Nanobody mutations against a phage tail completion protein

Target, the tail completion protein of an uncultured Caudovirales phage: MAGIFTDAIDTVAASLTALGLKPVTDPRNARPLTVFIELPSFESFGANPTSKVSDVTIVIRVLGAPPGNQDSTDYILGVVDTILGSDIAVINGQPSIATVGSQDLPCYDLTVKLTATL

Starting nanobody (VHH): EVQLVESGGGLVQPGGSLTLSCAASGSTSSLSNMAWYRQAPGKKRELVAGILVIGNTHYMDSVKGRFTISRDNAKNSVYLQMNSLRAEDTAVYYCAAEDAYSDEPYPYWGQGTLVTVSS

A model of the two together, with the target as the first chain:
Amino acid sequence: MAGIFTDAIDTVAASLTALGLKPVTDPRNARPLTVFIELPSFESFGANPTSKVSDVTIVIRVLGAPPGNQDSTDYILGVVDTILGSDIAVINGQPSIATVGSQDLPCYDLTVKLTATL
Amino acid sequence: EVQLVESGGGLVQPGGSLTLSCAASGSTSSLSNMAWYRQAPGKKRELVAGILVIGNTHYMDSVKGRFTISRDNAKNSVYLQMNSLRAEDTAVYYCAAEDAYSDEPYPYWGQGTLVTVSS
Repeated sequence: MAGIFTDAIDTVAASLTALGLKPVTDPRNARPLTVFIELPSFESFGANPTSKVSDVTIVIRVLGAPPGNQDSTDYILGVVDTILGSDIAVINGQPSIATVGSQDLPCYDLTVKLTATL
Repeated sequence: EVQLVESGGGLVQPGGSLTLSCAASGSTSSLSNMAWYRQAPGKKRELVAGILVIGNTHYMDSVKGRFTISRDNAKNSVYLQMNSLRAEDTAVYYCAAEDAYSDEPYPYWGQGTLVTVSS
């Protein structure tokens, strides 16, 4: 049985796939030209100890290519535009650098919010 | 299972052009990003160009402006138009593809097609 965090990851992954993007969830497989889905964080606002409603927050990382490949900025911003034009509930975005193995990749981090019930 | 078959390699003079083709068959509904890699003798395999399902592209520096990657999703095919070829473009060119539902990096590869740029 999948829990709320696995369901949230699967929901984001399915949404990215439907947009024609390549989601990746295993950090060992993070790589250029994919969208890496980080582990979720949450806030609980329910008072009922047997039933809680929680906001689940997932950072997704749009990964560009290594320095030997140009136009990473144009690539990344095009992917970000695609995600922002979708139903994915992005609440924040920032440019960043992702360390993948021993390599730094240009990156754009988007924060996605989902509502889940425990 | 997906099979990739490259074609279009050959001998060409410097400044010439070639079009490489890669046809995918099998369980192609799960295909995601596709790419061309190349490997010259004694060198590591390197990414030449990549293309998303939605058409976004990326190129290595030395080929940008000379090579164009494209795909036809209806035919499950990807192409590499190579213009203004140089001797350093001599390599075996490989088609590779991602699976939409697997984390595994580029699980599908063709056998390669040789491109030789020589006078």

The site combined a loop-rich stretch of the target, from G20 to T34, with a helical face bearing D71, Y75 and T82. In the starting model, the binder's CDR3 ran along target K22 to R31, CDR2 lay against the helix, and CDR1 reached target L33. All structures, and all effects on binding described here, were computational estimates rather than measurements. Residues are numbered sequentially along each chain, not by an antibody scheme.

Mutant 1. V53T/E98D/D99E made three conservative changes to the starting design. V53 in CDR2 had rested on target G20, while in CDR3, E98 had formed a salt bridge with target R31 and the D99 backbone had hydrogen-bonded to target K22. The calculation strongly disfavored the combination, and the binder could not be placed reliably. A shorter acid at 98 may have fallen short of the arginine, but the three effects could not be separated.

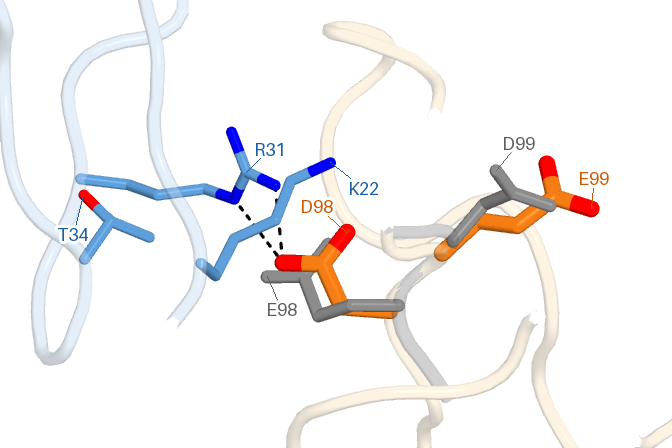
E98D and D99E near target K22, R31 and T34, with old side chains in gray, new ones in orange and target residues in blue. Each close-up shows one of several predicted models, with close polar atoms joined by dashes; some don't hold up in repeat predictions, and the text doesn't count them.

Mutant 2. I54G/H58W/A100P altered CDR2 and CDR3. I54 had contacted target T82, H58 had lain against target L33, A65 and N69, and the A100 backbone had bonded to target K22. Binding was predicted to be much worse, with no dependable model of the complex. Lost packing, an oversized indole or a proline-constrained backbone could each have contributed.

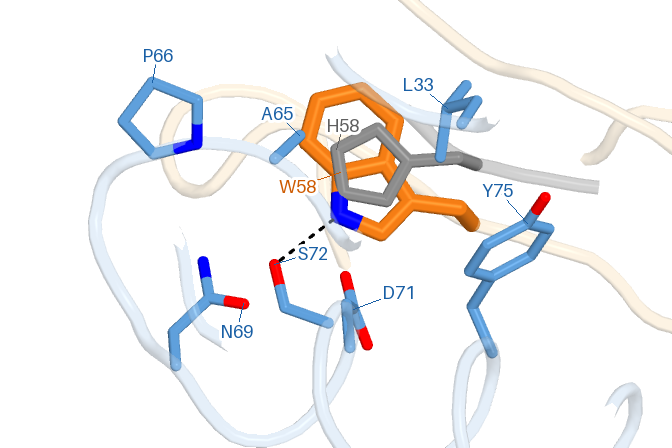
H58W among target residues including L33, A65, N69 and Y75.

Mutant 3. I54G alone removed the side chain that had met target T82. It was predicted to be strongly deleterious, and the binding mode became uncertain. Glycine probably cost both a nonpolar contact and some CDR2 rigidity. This mutation could have been enough to explain mutant 2, leaving the effects of H58W and A100P unknown.

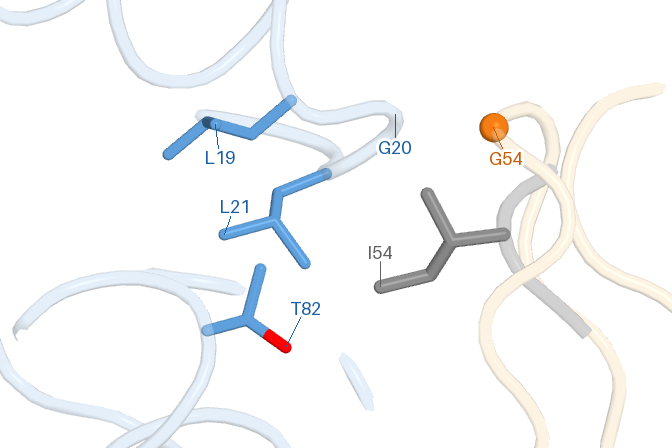
I54G beside target L19, G20, L21 and T82.

Mutant 4. E98W/S102D/E104L changed three CDR3 residues. E98 had paired with target R31, and the backbones of S102 and E104 had bonded to target K22 and R31, respectively. The modelled interface deteriorated sharply, leaving no trustworthy contacts to inspect. Removing the salt bridge was one plausible cause, though it was not tested separately.

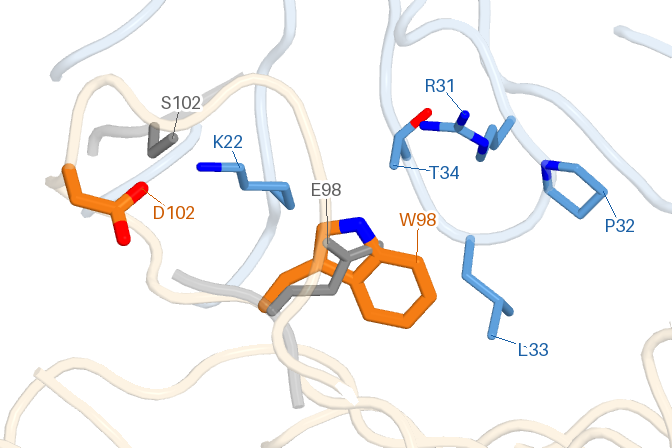
E98W and S102D with target K22 and R31 to T34.

Mutant 5. S32Y enlarged a CDR1 residue that had only grazed target L21 and K22. The mutation was predicted to impair binding. No clear placement emerged, but a phenol ring may have been too bulky so near the target loop.

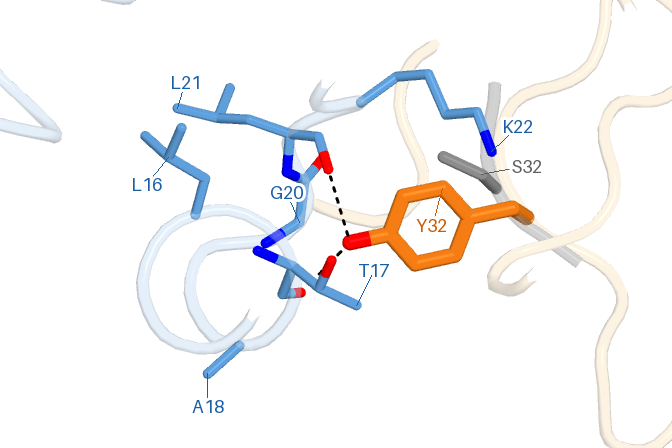
S32Y next to target T17, G20, L21 and K22.

Mutant 6. N33W replaced the CDR1 asparagine that had hydrogen-bonded to the backbone of target L33. It was disfavored by the calculation, so the starting sequence remained the working design. The complex was too uncertain to assign contacts, although tryptophan may simply have needed more room than was available.

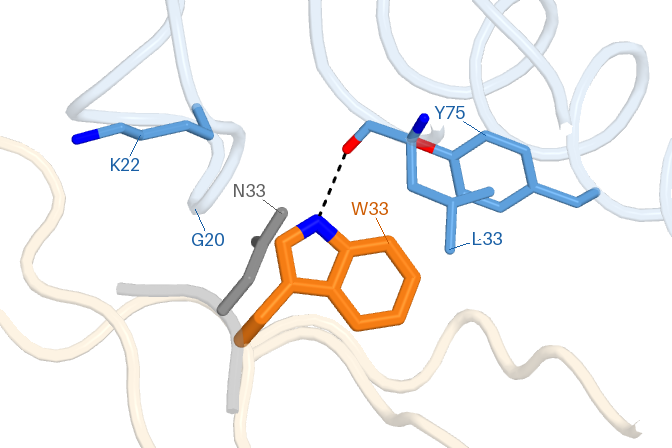
N33W facing target G20, K22, L33 and Y75.

Mutant 7. D103E lengthened a CDR3 acid by one methylene. D103 had sat against target V24, T25 and N29 and hydrogen-bonded to T25 and the T25 and D26 backbones, close to the negative charge of D26. The mutant was predicted to bind better and became the working design. E103 kept those contacts, bonded to target N29 through its side chain instead of its backbone, and no longer crowded the like charge. The extra reach probably eased repulsion while preserving the polar network. The gain came despite the loss of three contacts: binder N33 with target L33, binder H58 with target A65, and binder A100 with target K22.

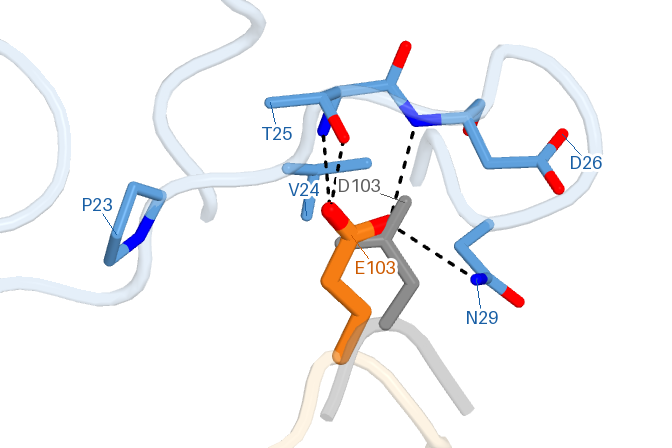
D103E against target P23 to D26 and N29.

Mutant 8. V53P/E104K/Y106K put a proline in CDR2 and two lysines in CDR3. In the working design, V53 had touched target G20, E104 had only brushed target R31, and Y106 had lacked a consistent partner. The modelled interface improved, and all three mutations were carried forward. P53 stayed on target G20, the K104 backbone bonded to target R31, and K106 made only glancing contact with that arginine. Binder N33 and H58 regained their lost contacts and framework L47 met target L33, while E103 lost a backbone bond, and P105 its packing, with target R31. Proline may have stiffened CDR2, or the charge changes may have repositioned CDR3, but no single mutation could be credited.

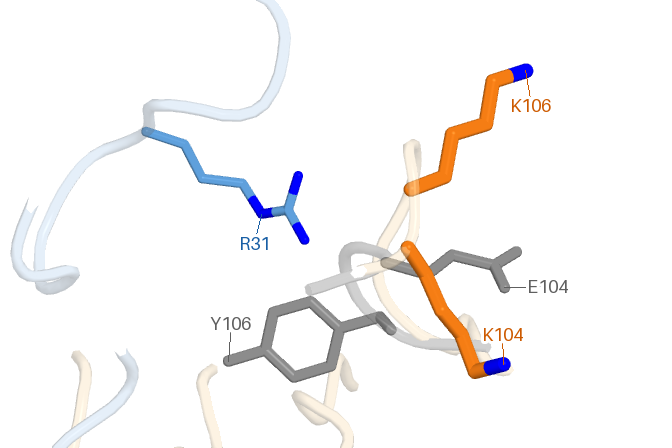
E104K and Y106K around target R31.

Mutant 9. A100L extended a CDR3 side chain that had lightly touched target T17 and K22. It was predicted to impair binding severely. The leucine packed against target T17, G20 and L21, and binder S32, L52 and H58 picked up contacts. However, H58 left target L33, and E103 lost its hold on target V24 and the T25 backbone. The larger residue apparently shifted the binder, trading valuable contacts for less useful ones.

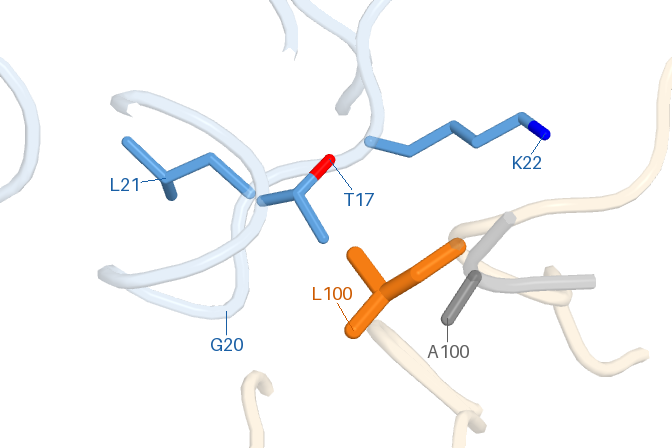
A100L beside target T17, G20, L21 and K22.

Mutant 10. E103F/K104R/P105G replaced three consecutive CDR3 residues. E103 had made the polar network with target T25, D26 and N29, and the K104 and P105 backbones had bonded to target R31. The calculation weighed heavily against this mutant. F103 lay on target A13, P23 and T25, with only a backbone-to-backbone hydrogen bond to T25. R104 moved to target D26 and N29, G105 kept the bond to target R31, and binder N56 lost target Y75. Losing the carboxylate was a likely cause, possibly compounded by the flexibility of glycine.

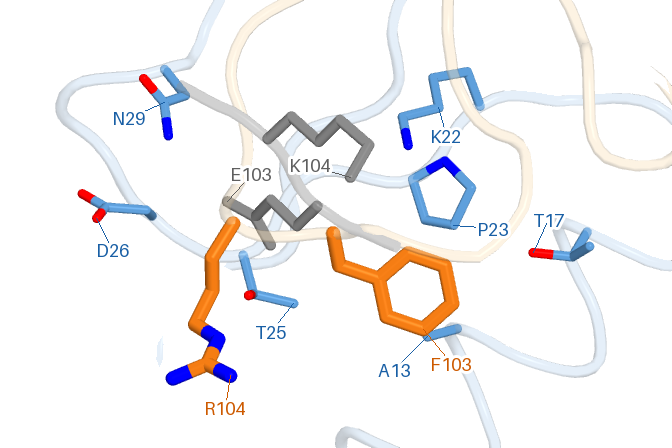
E103F and K104R with target residues including A13, P23, T25, D26 and N29.

Mutant 11. E103D restored the original acid in place of the glutamate that had engaged target V24 to D26 and N29. The reversion was predicted to bind far worse. D103 held no persistent contact and K104 lost its bond to target R31, although binder S32 gained a contact with target G20, and H58 and Y59 with target D71. Since aspartate had reached this loop in the starting design, the mutations from mutant 8 may have made the longer side chain more necessary.

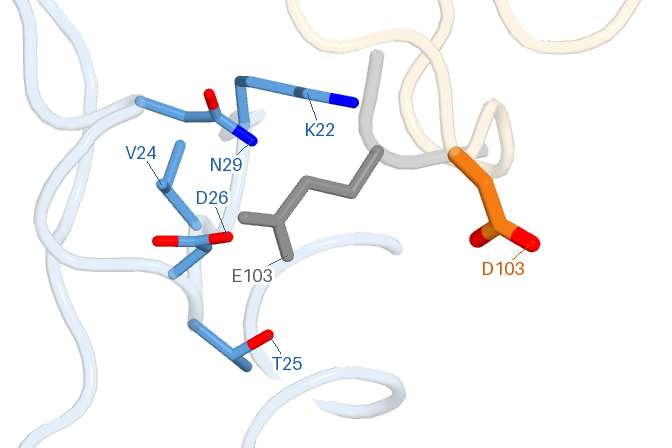
E103D near target K22, V24, T25, D26 and N29.

Mutant 12. E103R reversed the charge of the residue that had accepted hydrogen bonds from the target T25 and D26 backbones. The predicted effect was strongly deleterious, and no credible complex resulted. Arginine might have seemed a partner for target D26, but its side chain donates hydrogen bonds, whereas those backbone NH groups probably required an acceptor.

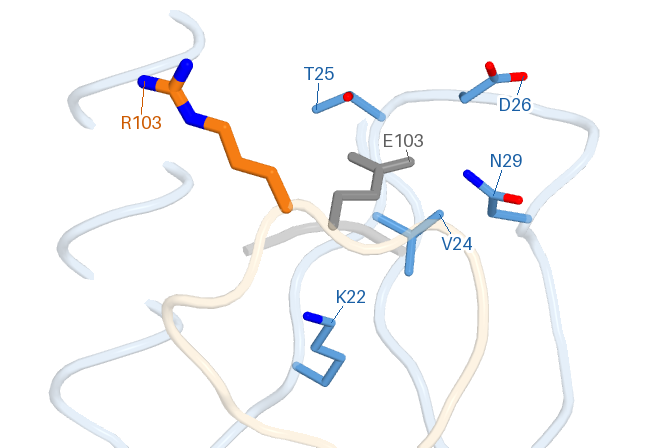
E103R alongside target K22, V24, T25, D26 and N29.

Mutant 13. P105N replaced the CDR3 proline whose backbone had bonded to target R31. Predicted binding fell steeply, and the binder's position was left unresolved. Asparagine could in principle have made the same backbone bond, which suggested that proline mattered for the shape of the loop.

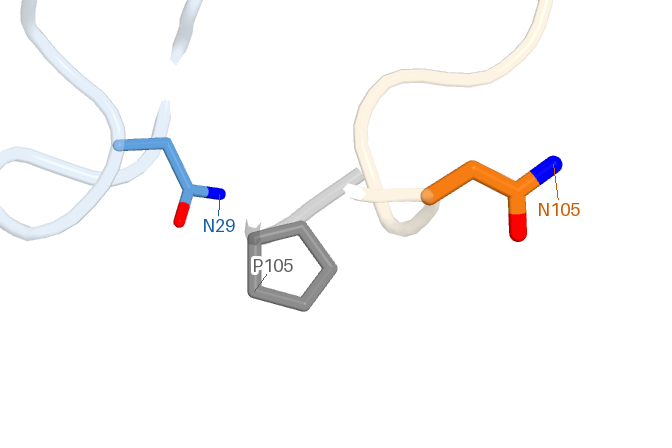
P105N near target N29, with the mutant superimposed on the working design's pose.

Mutant 14. T57M/Y59S/P105I combined two CDR2 mutations with one in CDR3. T57 had skimmed target Y75, and the backbones of Y59 and P105 had bonded to target N69 and R31, respectively. The set was strongly disfavored by the calculation and gave no reliable interface. Loss of the proline, as in mutants 10 and 13, could have been sufficient, so little could be concluded about the CDR2 changes.

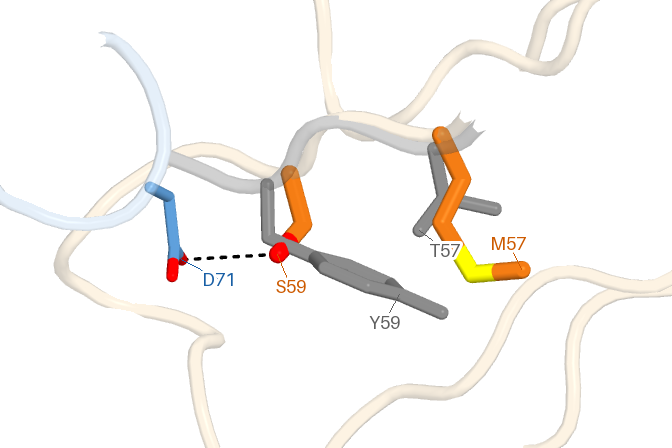
Y59S and T57M with target D71.

Mutant 15. L52W/Y59W/S102F introduced three large aromatics. L52 had leaned on target Y75, while Y59 and S102 had made backbone bonds to target N69 and K22, respectively. The modelled interface deteriorated greatly, and the new contacts could not be established. Crowding was a reasonable explanation, but it could not be traced to one position.

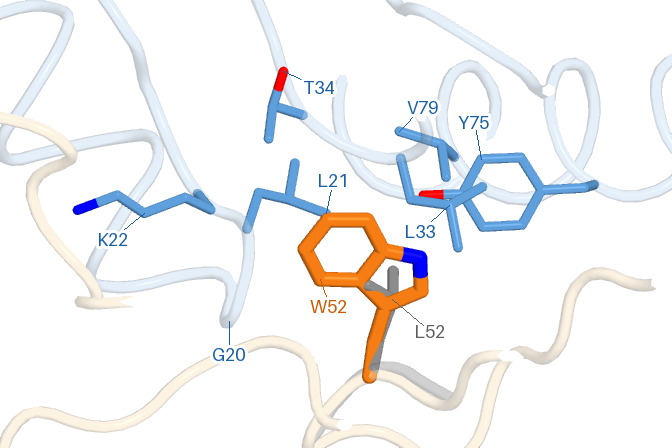
L52W among target residues including L21, L33, Y75 and V79, with the mutant superimposed on the working design's pose.

Mutant 16. N33V put a small nonpolar residue in place of the asparagine that had bonded to the backbone of target L33. It was predicted to be beneficial and joined the working design. V33 exchanged that hydrogen bond for packing against the same leucine, while binder S32 settled against target K22 and H58 gained a hydrogen bond to target S72. Taken with N33W, which was tried in the starting design, this suggested a spot that suited a hydrophobic side chain provided it was compact.

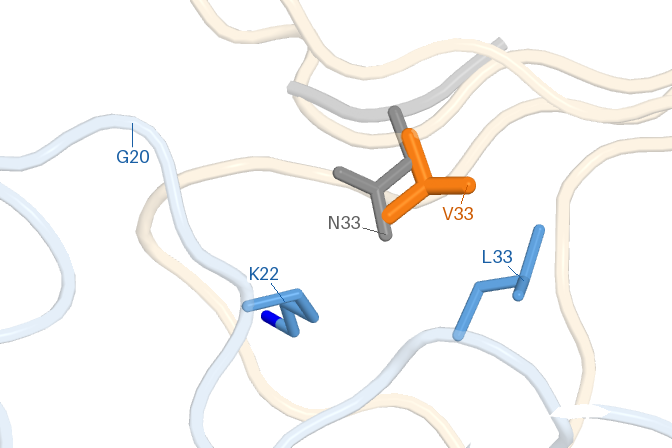
N33V facing target G20, K22 and L33.

The best design overall was mutant 16, which carried N33V/V53P/D103E/E104K/Y106K. It was predicted to bind far better than the starting nanobody, and its interface was modelled with confidence.

Final sequence: EVQLVESGGGLVQPGGSLTLSCAASGSTSSLSVMAWYRQAPGKKRELVAGILPIGNTHYMDSVKGRFTISRDNAKNSVYLQMNSLRAEDTAVYYCAAEDAYSEKPKPYWGQGTLVTVSS

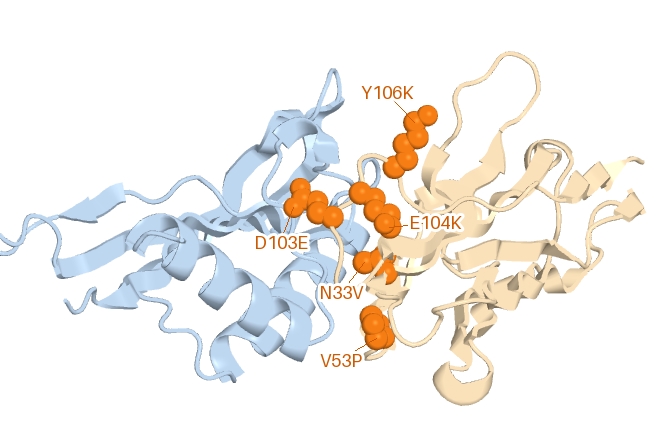
The whole final complex, with the target in pale blue, the binder in pale orange and the side chains that differ from the start as orange spheres.

For this target, the predictions most clearly favored glutamate at binder position 103, an acceptor long enough to engage target T25, N29 and the D26 backbone. Aspartate and arginine were disfavored there, as was a combination containing phenylalanine. Much of the remaining CDR3 held target K22 and R31 through backbone hydrogen bonds, supported by the E98 salt bridge. Loop shape therefore appeared important, with proline preferred at 105 and a small residue at 100. The lysines at 104 and 106 were favored only as a set with P53, and neither formed a salt bridge with the target.

In CDR1 and CDR2, the predictions favored modest nonpolar side chains: valine at 33 against target L33 and isoleucine at 54 against target T82. The best model also kept binder L52, N56 and H58 on target Y75, and framework K64 paired with target D71, though none was mutated alone. The calculations argued against large aromatics at binder positions 32 and 33, glycine at 54, and extra packing that came at the expense of the E103 network.